The starting design was a 92-residue minibinder set against a YafQ family toxin from a type II toxin-antitoxin system of the Patescibacteria group. All structures and effects on binding described here were computed, not measured.

Target sequence: MKTVKWRKSFKKDYNKLDNNKKRAWAAALRLLYYDPKNKKLRRHKLKGKYKGLESIDITPDLRALFFENNNKFVFYYLKNHNQLYS

Starting binder: MLDFDKEFAKALKLKFVEDKVKILYKIGDKIKNSNLSRKEKLEDLKYVAYLWANNAKNKKEFKEFLKALKKIFKSMGFAEEYKKEFENYKIE

The binder's third helix ran across the target, with E43 and D44 at the target's Y34, Y47 against its L29, R30, Y33 and Y34, and N54 beside its W6. From the first helix, D5, F8 and A9 gathered around target R23. Near the binder's C-terminus, E85 and Y89 hydrogen-bonded to a target strand at T3 and V4. Each variant was made from the best design so far, called the parent.

Changing N to D at position 54, in the third helix, greatly impaired predicted binding. The asparagine had rested against target W6 while its backbone hydrogen-bonded to target K11. The variant could not be placed reliably, so one can only infer that a negative charge was costly beside that aromatic ring.

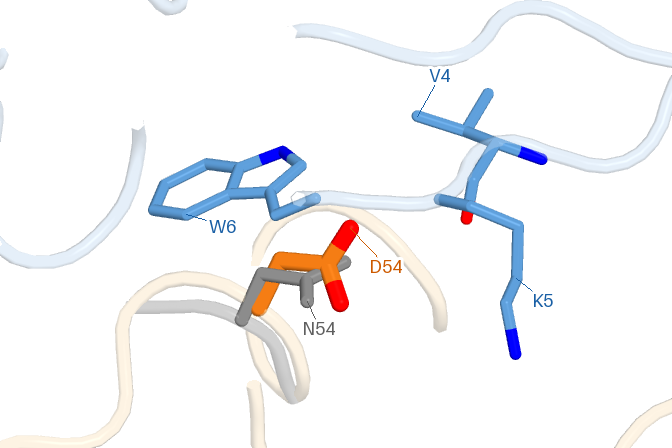
N to D at position 54, laid onto the parent's pose, with the old side chain gray, the new one orange and target V4, K5 and W6 blue. Here and below, any dashes link polar atoms that lie close in one sampled model; the discussion ignores those that don't recur across predictions.

The modelled interaction was essentially unaffected by D to Q at position 5 together with I to W at position 91. Glutamine traded a salt bridge with target R23 for a hydrogen bond to its backbone, while tryptophan, in the binder's tail, reached target K11. The effects may have cancelled, or both may have been small. Neither edit was kept.

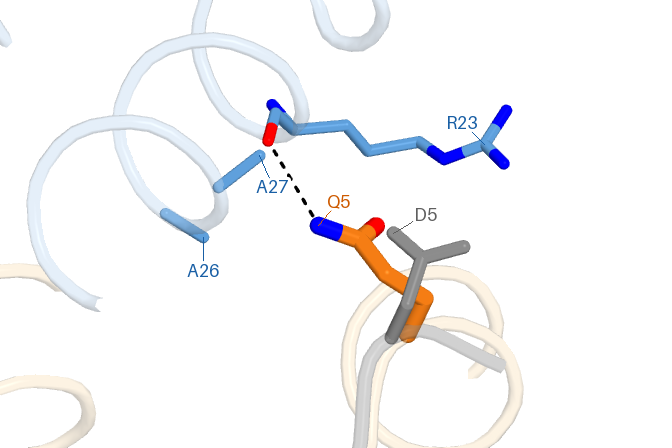
D to Q at position 5, with target R23, A26 and A27.

The next model combined D to Y at position 3 with Y to W at position 89, and it appeared to bind far more weakly. Both were loop positions: D3 had only grazed target R30, whereas Y89 had held the target strand at V4 and K5. No dependable pose emerged, and the two edits' effects could not be separated.

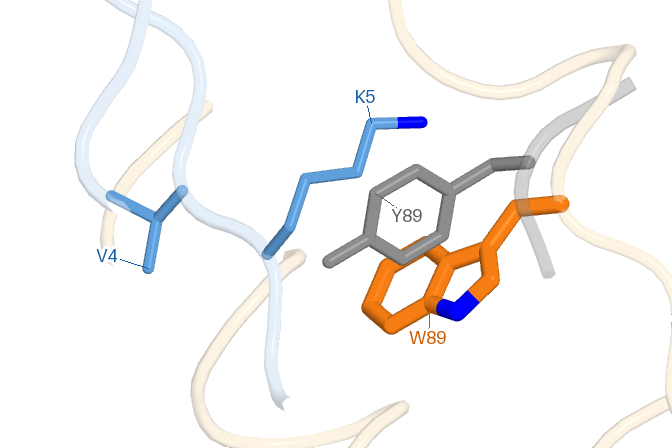
Y to W at position 89, with target V4 and K5.

Predicted affinity after D to H at position 5 and E to Y at position 43 stood below the parent's. Histidine lay against target K22 and R23 without the old salt bridge, and tyrosine extended its reach to target R30 and Y33. The binder shifted, losing the hydrogen bond from its L2 backbone to target R30, so local gains came with losses elsewhere.

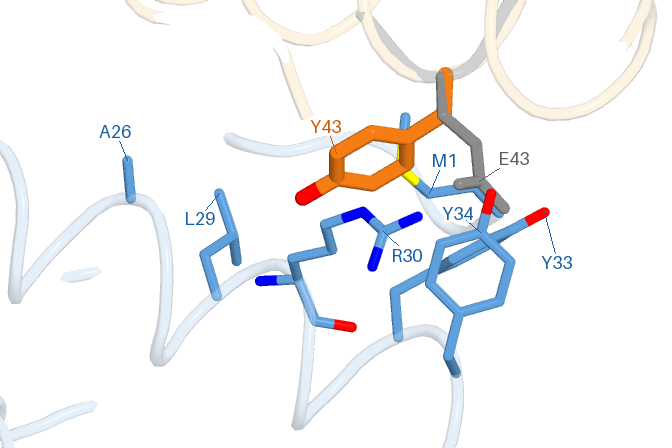
E to Y at position 43, with the parent laid onto the new pose near target M1, R30, Y33 and Y34.

Changing E to M at position 43 improved predicted binding. Methionine kept the contact and backbone hydrogen bond with target Y34, while binder Y50 gained contact with target Y33 and binder E85 settled against target T3. A flexible, uncharged side chain plausibly suited this aromatic patch better than a carboxylate. This variant became the parent.

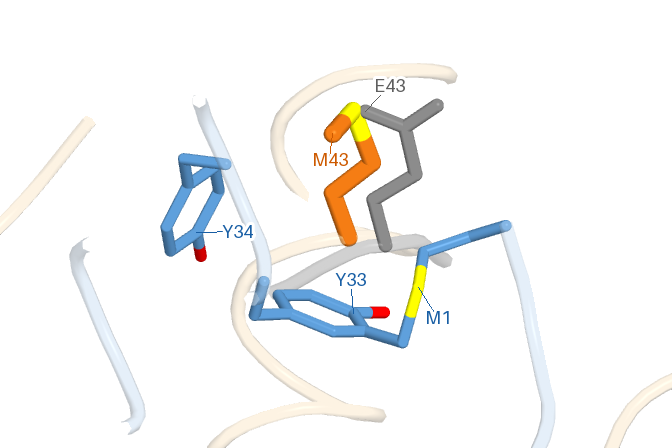
E to M at position 43, with target M1, Y33 and Y34.

The computed interaction suffered with Y to R at position 47, in the third helix. Tyrosine had hydrogen-bonded to the backbone of target A26 and covered target L29. Arginine lost both contacts and, although it hydrogen-bonded to target Y34, brought its positive charge close to target R30. Repulsion and poorer packing probably both contributed, and tyrosine stayed.

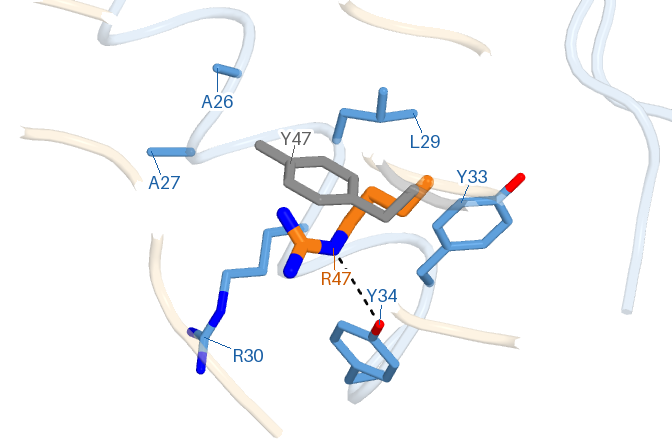
Y to R at position 47, with target A26, L29, R30, Y33 and Y34.

Modelled together, L to D at position 12 and M to R at position 43 appeared to weaken binding severely. In the first helix, aspartate formed a salt bridge with target K22 but gave up leucine's contacts with target N19 and R23. Position 43 lost its backbone hydrogen bond to target Y34, and binder D5 lost its salt bridge to target R23. New charge pairing evidently did not make up for the disruption.

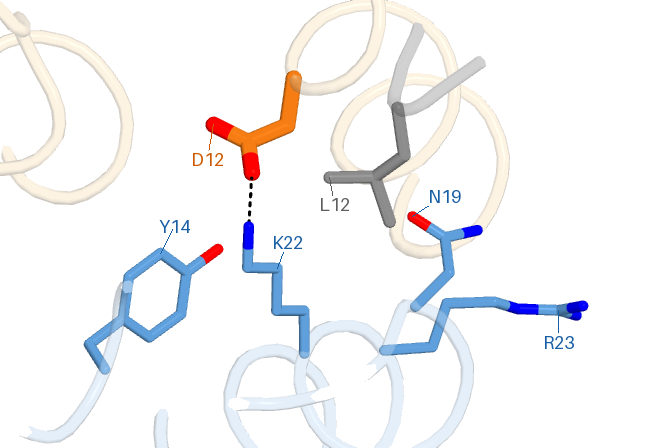
L to D at position 12, with target Y14, N19, K22 and R23.

Expected affinity after D to Y at position 5 and A to Q at position 9 fell far below the parent's. Both original residues had met target R23, one through charge and the other through close packing. Enlarging both may have crowded that site, but the variant's placement was too uncertain to tell.

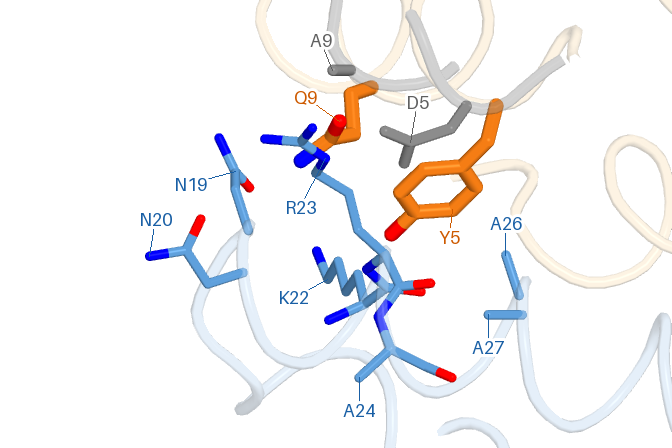
D to Y at position 5 and A to Q at position 9, laid onto the parent's pose near target N19, K22, R23 and A26.

Pairing D to E at position 5 with Y to L at position 50 sharply reduced predicted binding. Glutamate kept the negative charge yet only brushed target R23, showing that even a conservative edit need not preserve a salt bridge. In the third helix, leucine retained target V4 and Y33 but no longer reached T3. Either loss could have mattered.

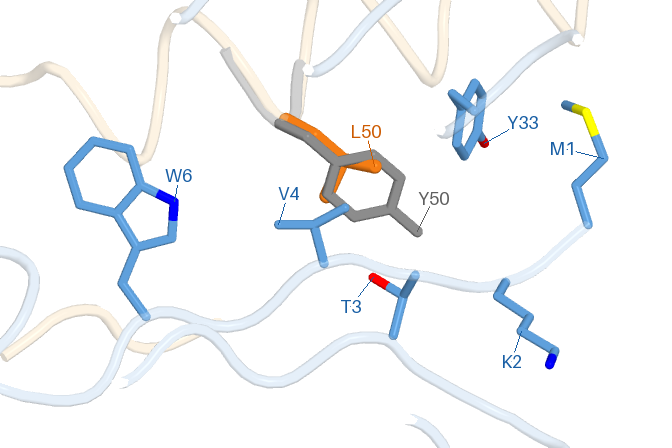
Y to L at position 50, with target T3, V4, W6 and Y33.

The modelled interaction suffered heavily with A to P at position 9 and K to R at position 46. Alanine had sat against target R23, while the lysine had made only glancing contact with target Y33. No trustworthy pose was found. Proline, which lacks a backbone NH, may have disturbed the first helix, though it was not tested alone.

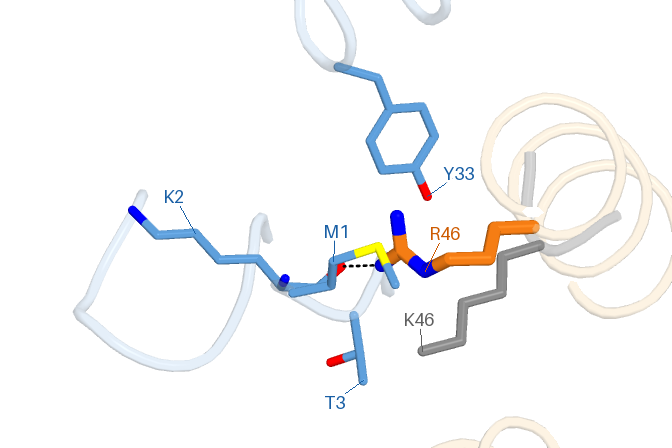
K to R at position 46, with target M1, K2, T3 and Y33.

Modelled alone, A to Y at position 9 appeared to leave binding about the same. Tyrosine stayed against target R23 and added a hydrogen bond to target N20, but binder M43 and D44 lost their backbone hydrogen bonds to target Y34. There seemed to be room for a ring here without any net benefit, and the parent was retained.

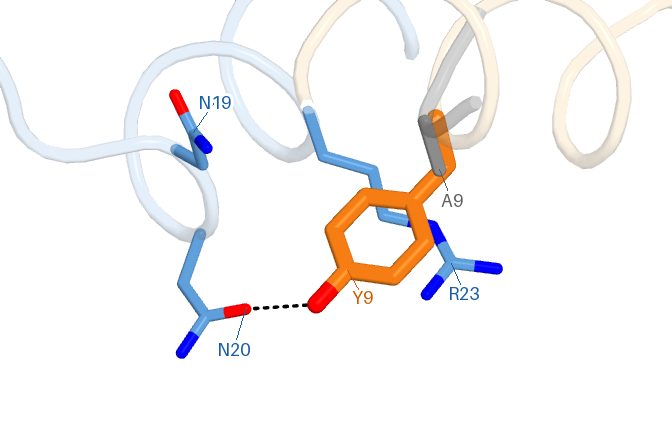
A to Y at position 9, with target N19, N20 and R23.

Computed affinity after D to E at position 3 and L to F at position 51 stood below the parent's. Glutamate found no steady partner. In the third helix, phenylalanine added target W6 and L29 to leucine's contact with A26. Meanwhile binder D5 switched its salt bridge from target R23 to R30, and binder F8 lost target R23, suggesting that the first helix had been unsettled.

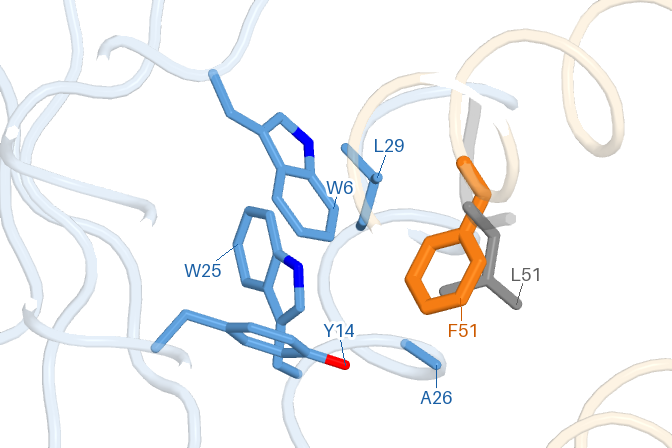
L to F at position 51, with target W6, W25, A26 and L29.

Changing N to K at position 54 impaired predicted binding. Lysine lay along target V4, K5 and W6, without the parent's hydrogen bonds to target W6 and K11. Binder A56 also lost its backbone bond to target K11. As with aspartate, a charge seemed poorly suited to this site.

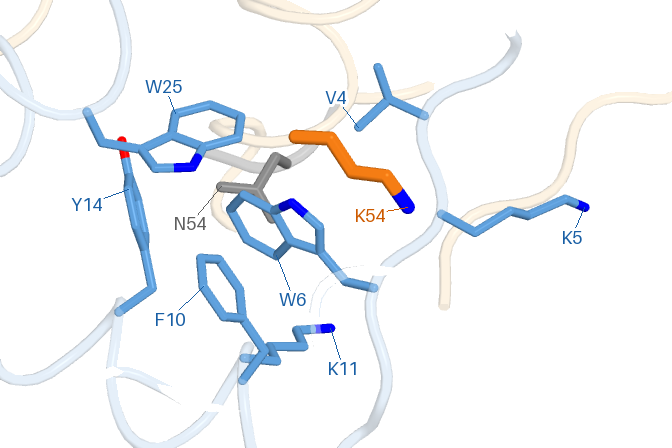
N to K at position 54, with target V4, K5, W6 and K11.

The predicted interaction suffered greatly with D to Y at position 5 and A to W at position 9. Tyrosine touched target R23 and A26 but could not form the salt bridge, and tryptophan met target N19 instead of R23. Binder F8 lost target R23 and A26, and binder L12 lost target N19, as though the two rings had displaced their neighbours.

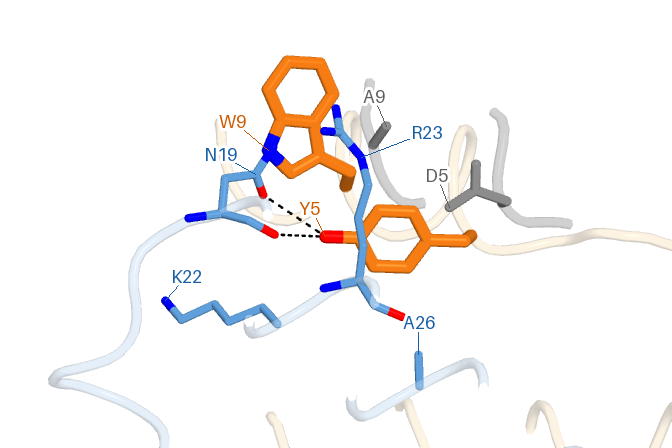
D to Y at position 5 and A to W at position 9, with target N19, K22, R23 and A26.

Modelled together, D to N at position 3 and N to L at position 54 appeared to enhance binding. Position 3 still only skimmed target R30. Leucine kept the backbone hydrogen bond to target K11 and nestled among target W6, F10, K11, Y14 and W25, while binder Y50 and Y89 gained hydrogen bonds to target W6. Filling this largely aromatic pocket with a nonpolar side chain is a plausible explanation, although neither edit was isolated. Both were carried into the new parent.

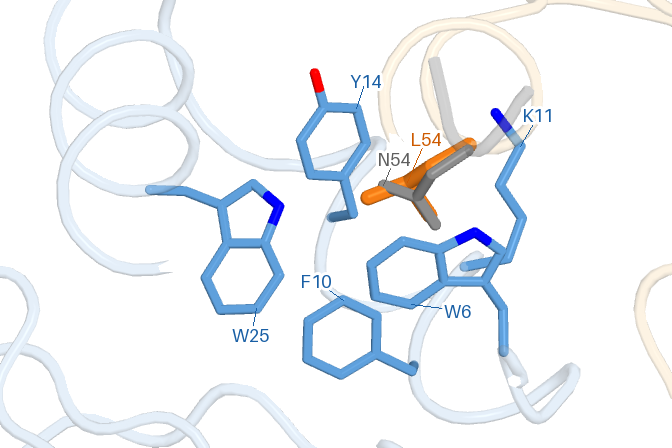
N to L at position 54, with target W6, F10, K11, Y14 and W25.

Predicted affinity after L to F at position 54 stood below that of the new parent. Phenylalanine touched the same target residues as leucine, so the local contacts did not explain the drop. Farther away, binder L2 lost its bond to target R30, and binder F8 lost target K22 and R23. Perhaps the larger ring changed how the binder sat. Leucine stayed.

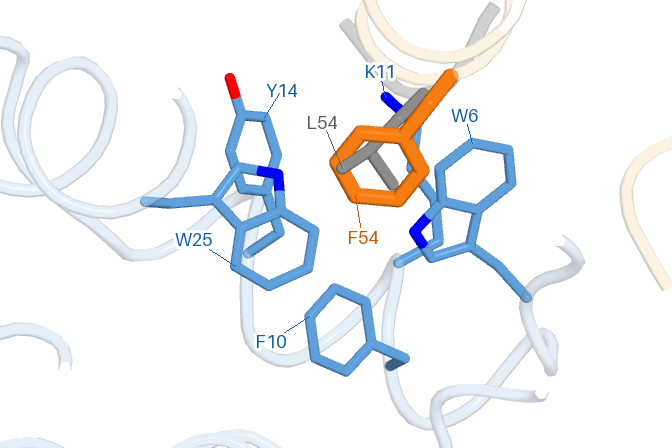
L to F at position 54, with target W6, F10, K11, Y14 and W25.

The best design overall carried D to N at position 3, E to M at position 43 and N to L at position 54. Its interface was modelled with confidence, and its predicted binding was far better than the starting design's.

Final binder: MLNFDKEFAKALKLKFVEDKVKILYKIGDKIKNSNLSRKEKLMDLKYVAYLWALNAKNKKEFKEFLKALKKIFKSMGFAEEYKKEFENYKIE

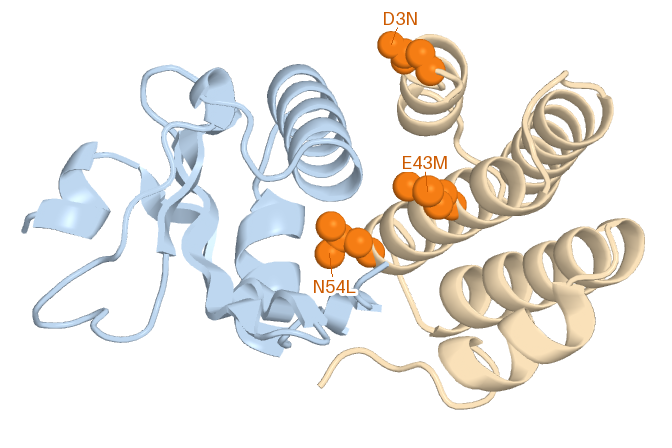
The final complex, with the target pale blue, the binder pale orange and the side chains that differ from the start shown as orange spheres.

Against this target, the predictions favor a binder whose third helix presents uncharged side chains to two aromatic patches. Around target Y33 and Y34, that means flexible methionine at position 43 and tyrosines at 47 and 50, which combine packing with hydrogen bonding. In the pocket lined by target W6, F10, Y14 and W25, it means a medium-sized nonpolar residue at 54, with leucine preferred to phenylalanine. On either side, the favored design keeps binder D5 paired with target R23, binder F8 and L12 against the same target helix, and binder Y89 on the target strand.

The predictions argue against either charge at position 54 and against arginine at 47, beside target R30. Less certainly, because the edits came in pairs, they discourage proline in the first helix, enlarging positions 5 and 9 together, and tyrosine or arginine at 43. They also warn against gaining contacts at one spot while loosening the first helix's hold on target R23.